Minibinder variants against a bacterial thioredoxin domain-containing protein

The target is a thioredoxin domain-containing protein from bacteria, possibly a single domain of it.

Target sequence: MVSLTTPVCDFGWKAPDFSLPGVDGMAWTPLDAMGPKGLLVMFICNHCPYVKAIRPRLVRDLAELKRDHGIHAIAIMSNDPAEYPEDSFENMKQVARDFDFPFPYVIDETQQVAKAYGAVCTPDFFGFNRSFELQYRGRFDASRKETAPEDARRDLFEAMKEVAATQRGPAEQIPSMGCSIKWKEA

Starting sequence of the 63-residue minibinder: QNEDKRIEKIIERILDFLLEMIKRLRRKGDEGSQAMAEILRKIYSIILEELRRRRERRRRRQR

Backbone model:
Amino acid sequence: MVSLTTPVCDFGWKAPDFSLPGVDGMAWTPLDAMGPKGLLVMFICNHCPYVKAIRPRLVRDLAELKRDHGIHAIAIMSNDPAEYPEDSFENMKQVARDFDFPFPYVIDETQQVAKAYGAVCTPDFFGFNRSFELQYRGRFDASRKETAPEDARRDLFEAMKEVAATQRGPAEQIPSMGCSIKWKEA
Amino acid sequence: QNEDKRIEKIIERILDFLLEMIKRLRRKGDEGSQAMAEILRKIYSIILEELRRRRERRRRRQR
């Protein structure tokens, strides 16, 4: 398994557009998902231990960001499920139900959205202000394959609160680490 | 200036209204609602770009 880290935040970079099918049967665009203060686009999958290690806390924090701070989210699954059946669309439905996702979970079957965003791993987080300008490209918290201590700094949560309040992200950001995205063969 | 910030807040309120309208129309799903949502999305994009330009001009004037 190859672990990758995300590149430095390209502040001001405009979110690529998309329309992707969600587990709820609806097509979702970034505008559909946008909150009053901003949007978190995140690349996740079902099988990745880095995603599993943060998933309950991710759901908690994004529910709080949505409820209290006007930051909404959308989760994109871009992995090729051919060799990783756990990443199937049907399992996406189950995971969203089991964890009560407070955000849409959509499939990027062609992987063109992952390519347009320059996503490299799961999890890979793209925090945008309300103008669709990138302000955060950092980690969720200090978790790796194991969950960080309960008192670990909530890096993503605090960063997106700052984006909600100021429309700008913190100057210092720690890269996310995760499993490489499973690309289909050309 | 304070006048520039006031205008930007008015634009933000318009964008908030448009965003909510677009989301409601998308949820209805019929062809008429989808067509209207697409028109409003284009208007939203134009207004959003104007807000971005105004903020950039204001930032260039500040110390």

All structures here are predicted, and every effect on binding is computed from them rather than measured.

The first variant combines R41M and R59D in the binder's second helix. In the starting design, Arg41 rests against target Leu31, and Arg59 lies near the like charge of target Arg168. The modelled interaction gets weaker. Met41 still meets Leu31 and Asp59 forms a salt bridge with Arg168, but the binder shifts, and its Arg26 loses a hydrogen bond to the backbone of target Ala27. Neither replacement can be blamed separately, and the starting design remains the current lead.

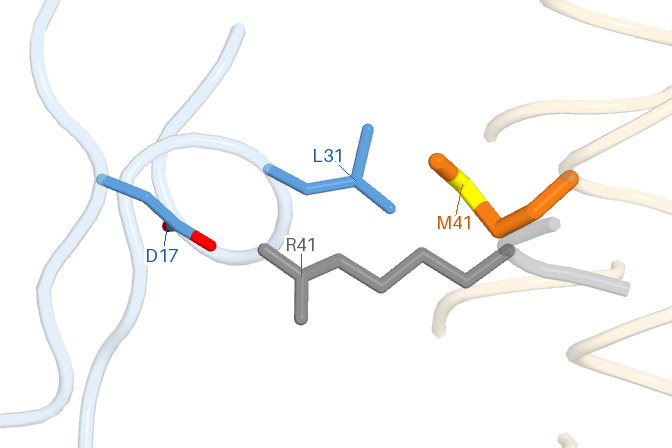
R41M near target Asp17 and Leu31, with the old side chain gray, the new one orange and target residues blue, as in all the close-ups. Throughout, dashed lines are the polar contacts of just the one model drawn; the discussion ignores those that don't recur across predictions.

R41Y puts an aromatic ring in place of the same arginine beside target Leu31. This is predicted to be damaging. Tyr41 keeps that contact, but binder Leu19 and Tyr44 lose theirs with Leu31, and binder Arg26 again gives up its backbone hydrogen bond. The ring may crowd the side chains gathered around Leu31, outweighing the contacts gained elsewhere.

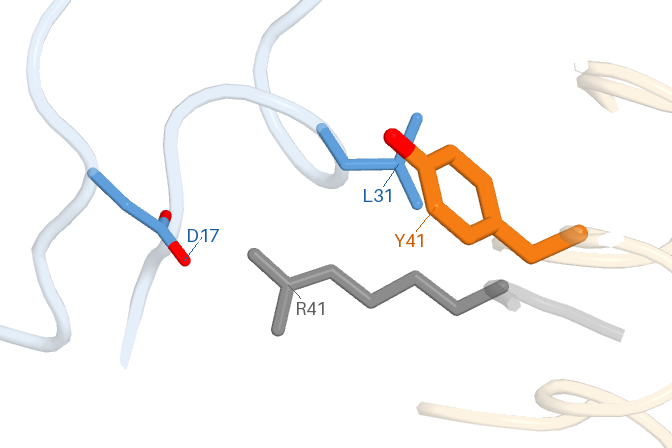
R41Y with target Asp17 and Leu31.

R26S and Y44E change both helices at once. Arg26, in the first, makes a salt bridge with target Asp32 as well as its bond to Ala27, while Tyr44 lies against target Leu31. The modelled interaction gets much weaker, and the binder can no longer be placed reliably. Serine is probably too short to replace arginine, and glutamate brings a charge to a nonpolar contact, though their effects cannot be separated.

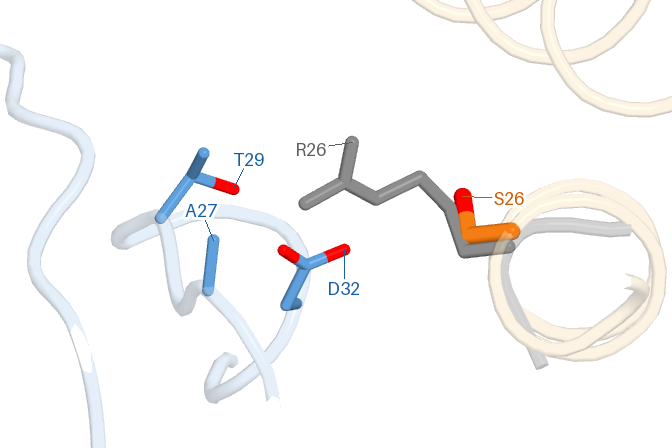
R26S laid onto the earlier design's pose, with target Ala27, Thr29 and Asp32.

With Y44H, the tyrosine touching target Leu31 becomes a smaller, more polar ring. The result is a weaker modelled interaction. His44 only grazes target Leu31 and Phe132, which suggests that this position needs a larger side chain to cover the hydrophobic surface.

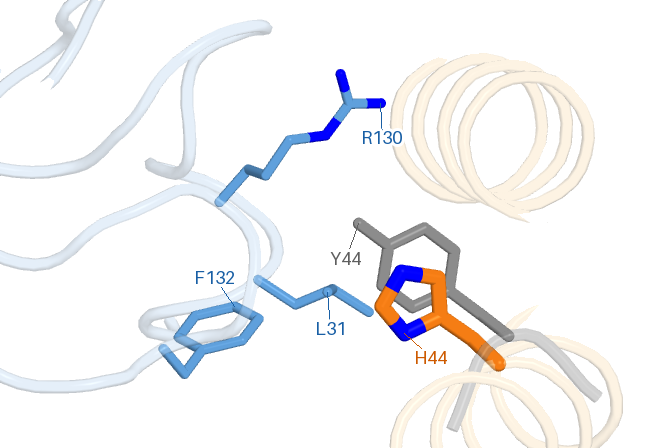
Y44H among target Leu31, Arg130 and Phe132.

L15Y and K23Y bring two tyrosines into the first helix, where Leu15 hardly reaches target Arg130 and Lys23 donates a hydrogen bond to the backbone of target Met34. The pair is predicted to be severely damaging. No dependable arrangement of the complex emerges, so there are no new contacts to interpret. Added bulk and the loss of the lysine are both possible causes.

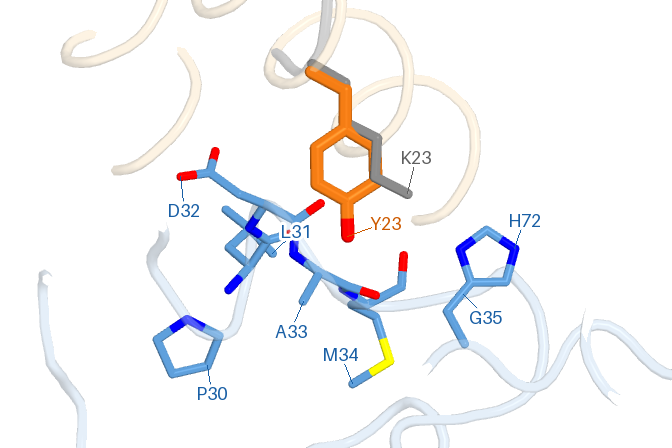
K23Y laid onto the earlier design's pose, with target Pro30 through Gly35 and His72.

K23V changes only the lysine that bonds to the backbone of target Met34. The modelled interaction becomes far weaker, and the binder's position is uncertain. A valine side chain cannot make that hydrogen bond, and its branched shape is poorly suited to a helix. Either could contribute, so the result does not show that the bond itself is essential.

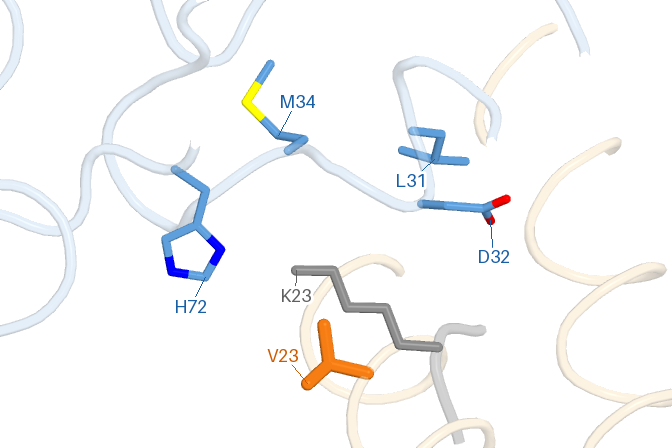
K23V near target Leu31, Asp32, Met34 and His72.

L15W enlarges the binder leucine that just brushes target Arg130. Tryptophan is predicted to be damaging here, and the model does not settle on a trustworthy placement. Contacts therefore offer no explanation. Both variants with an aromatic residue at position 15 fare poorly, hinting that this edge of the interface does not welcome a large ring.

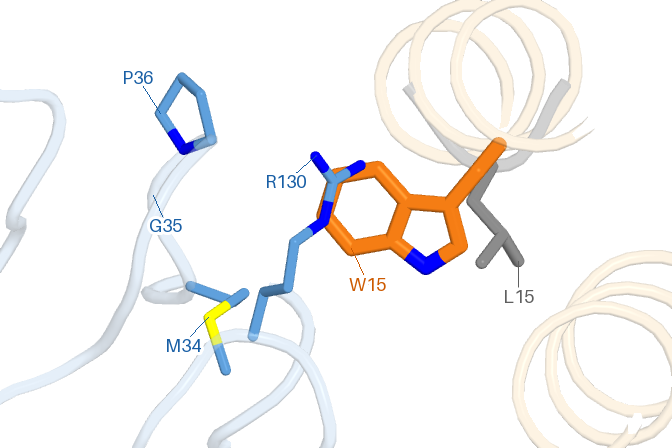
L15W beside target Met34, Gly35, Pro36 and Arg130.

L48R and R52E alter the charges along the second helix. Leu48 sits against target Ser131 and Phe132. Arg52 touches Ser131, pairs with target Glu133 and lies against the similarly charged target Lys14. Together the replacements greatly weaken the modelled interaction and leave no reliable binding geometry. Plausibly, Arg48 spoils a nonpolar contact or Glu52 is repelled by Glu133, but this variant cannot distinguish the two.

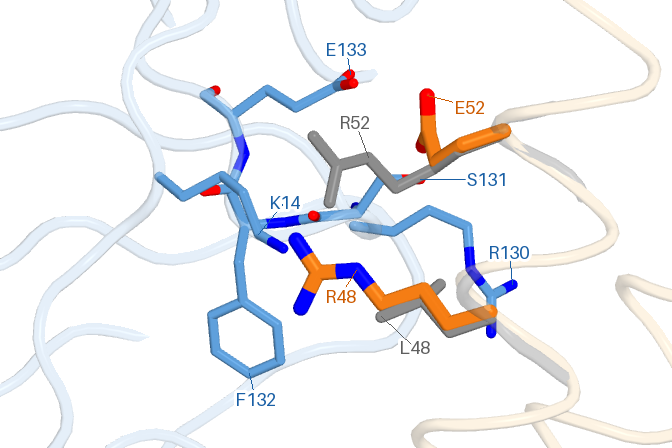
R52E and L48R laid onto the earlier design's pose, with target Lys14 and Arg130 through Glu133.

E12Y replaces a first-helix glutamate that has only marginal contact with target Arg130. It is predicted to be tolerated, with essentially no net change. Tyr12 lies against Arg130 and makes a backbone hydrogen bond with it. Elsewhere, binder Arg26 reaches target Trp28 and binder Arg55 pairs with target Glu133, while binder Arg52 loses its packing against target Ser131. The added contacts bring no clear benefit, and the replacement is not carried forward.

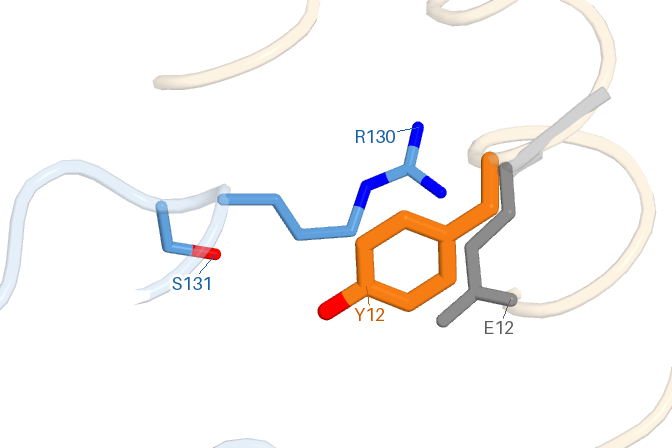
E12Y with target Arg130 and Ser131.

R41K keeps the positive charge of the arginine resting on target Leu31 but carries it on a slimmer side chain. The modelled interaction gets much stronger. Lys41 retains the Leu31 contact and adds a hydrogen bond to target Thr29 and a salt bridge with target Asp32. Its compact amino group probably fits these polar partners in a way that arginine, methionine and tyrosine do not. This variant becomes the current lead.

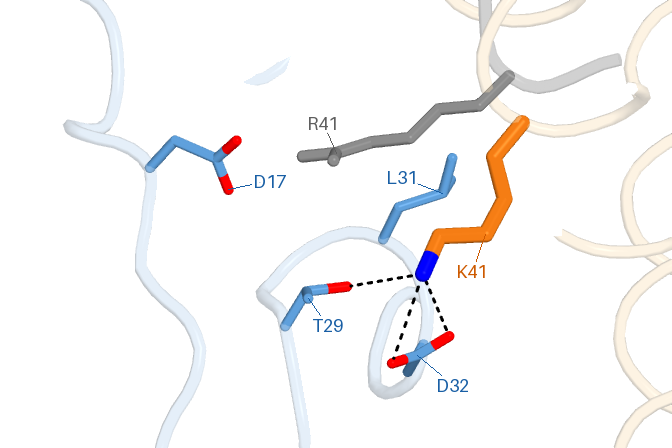
R41K with target Asp17, Thr29, Leu31 and Asp32.

L19H and R63Q are made on top of R41K. In the current lead, Leu19 in the first helix contacts target Met34, while Arg63 at the binder's tip has no consistent partner. The combination is predicted to be advantageous, and both replacements are kept. His19 nestles against target Leu31 and Met34 and hydrogen-bonds to the Leu31 backbone and to target Arg130. Binder Tyr44 also gains a bond to Arg130, although binder Lys23 loses its bonds to the target backbone. Since Gln63 finds no steady partner either, His19 is the likelier source of the gain, but it is not tested alone.

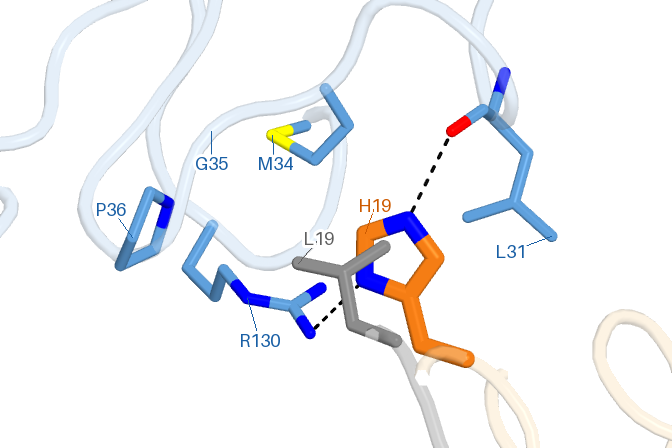
L19H among target Leu31, Met34, Gly35, Pro36 and Arg130.

L48H places a histidine in the second helix, where the current lead's leucine touches target Ser131. A much weaker modelled interaction follows. His48 still meets Ser131, but binder Arg52 loses its hydrogen bond to that residue's backbone. So modest a change in contacts hardly explains the size of the loss, although a preference for a nonpolar residue would fit both this variant and the one containing L48R.

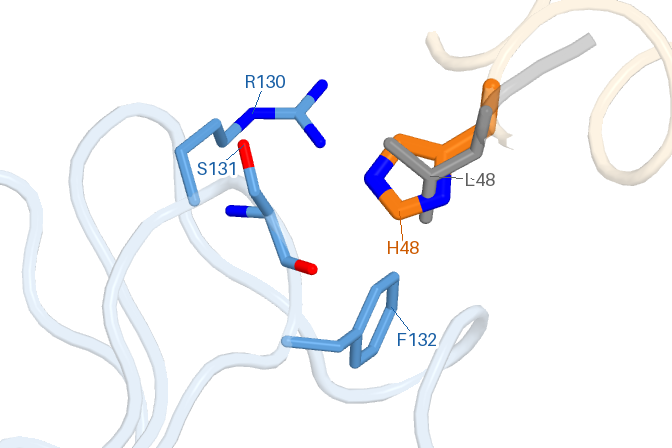
L48H next to target Arg130, Ser131 and Phe132.

R52W exchanges a charged side chain for a broad aromatic one. In the current lead, Arg52 bonds to the backbone of target Ser131 and presses against the positive target Lys14. The modelled interaction gets stronger. Trp52 preserves the backbone bond and lies against target Lys14 and Glu133. Binder Arg55 gains a salt bridge with Glu133 and binder Leu48 regains target Phe132, while binder Glu49 loses its salt bridge with Lys14. Relief of charge repulsion, with good packing, is the likely reason. R52W joins the current lead.

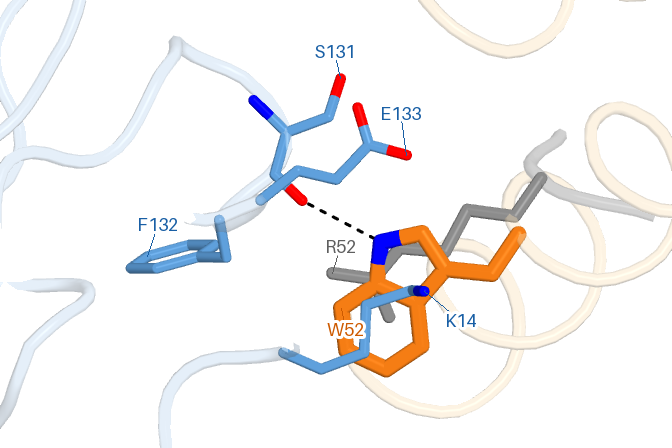
R52W with target Lys14, Ser131, Phe132 and Glu133.

K41R restores the original arginine in place of the lysine that engages target Thr29 and Asp32. The reversal is predicted to be highly damaging. The binder shifts, and Arg41 ends up against target Phe132 with neither polar link. Binder His19 loses its bond to target Arg130, and binder Arg26 comes away from target Met26 and Trp28. Lysine thus appears to help position the whole binder, which positive charge alone does not achieve.

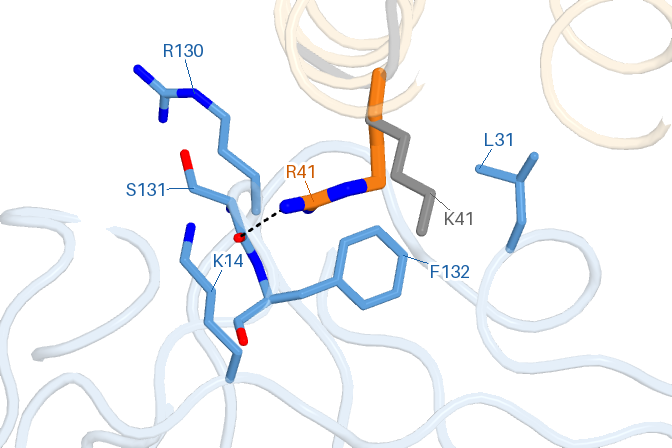
K41R with the old binder laid onto the new pose, showing target Lys14, Leu31, Arg130, Ser131 and Phe132.

R26H shortens a binder arginine that lies across target Met26 and Trp28, bonds to the backbone of target Ala27 and forms a salt bridge with target Asp32. This weakens the modelled interaction. His26 is left with just a glancing contact to Asp32, probably because it lacks both the reach and the dependable positive charge of arginine.

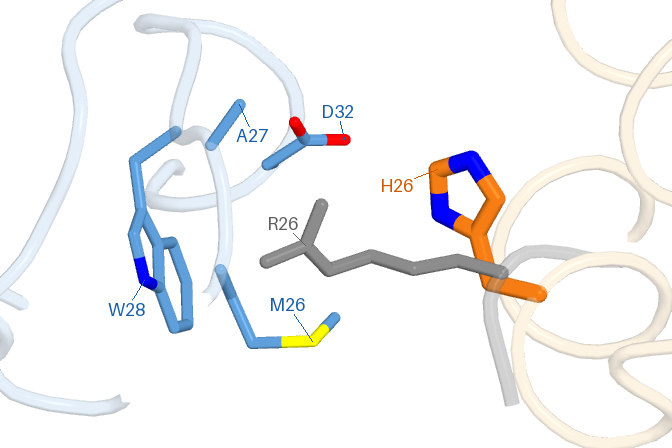
R26H near target Met26, Ala27, Trp28 and Asp32.

R55Q removes the charge from a second-helix arginine that hydrogen-bonds to target Ser131 and pairs with target Glu133. The modelled interaction gets far weaker. Gln55 scarcely reaches Glu133, binder Trp52 loses its contact with that residue, and binder Leu48 parts from Ser131. The arginine seems to hold this end of the helix against the target, supporting its neighbors' packing.

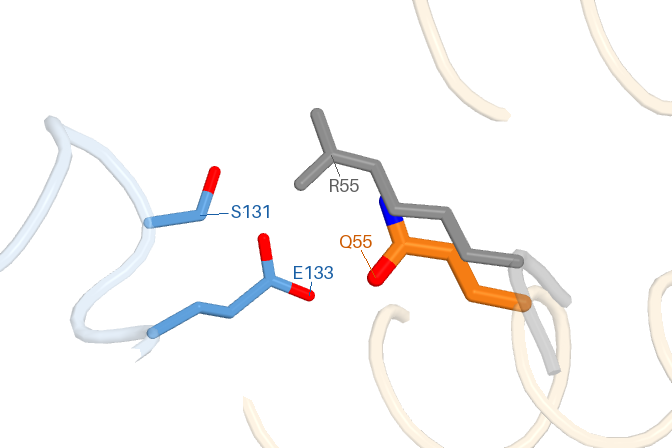
R55Q with target Ser131 and Glu133.

The best design overall carries L19H, R41K, R52W and R63Q. Its modelled interaction is much stronger than that of the starting design, and its interface is predicted with confidence.

Final sequence: QNEDKRIEKIIERILDFLHEMIKRLRRKGDEGSQAMAEILKKIYSIILEELWRRRERRRRRQQ

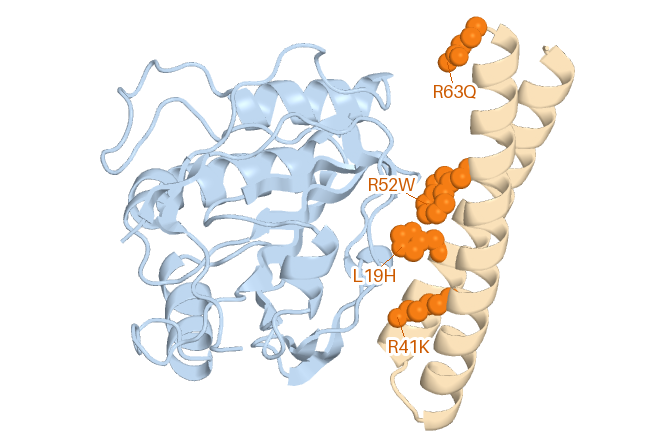
The whole final complex, with the target pale blue, the binder pale orange and the side chains that differ from the start as orange spheres.

The predictions favor a binder that engages two stretches of this target, Met26 to Met34 and Arg130 to Glu133. On the first, target Asp32 is best met by positive side chains of particular shapes: a long arginine at binder position 26, which also spans target Met26 to Trp28, and a lysine at 41, which also bonds to target Thr29. Binder His19 and Tyr44 link the two stretches, each using a ring to cover target Leu31 and a polar group to bond to target Arg130, which also pairs with binder Asp16. Along the second stretch, the preferred binder residues are a nonpolar leucine at 48, an uncharged tryptophan at 52 beside target Lys14, and an arginine at 55 for target Glu133.

The predictions argue against arginine, methionine or tyrosine at binder position 41, shorter side chains at 26, 44 or 55, polar ones at 48, valine at 23 and large rings at 15. They favor side chains whose reach and shape fit their partners, since neither a matching charge nor an extra contact is enough by itself to strengthen the modelled interaction.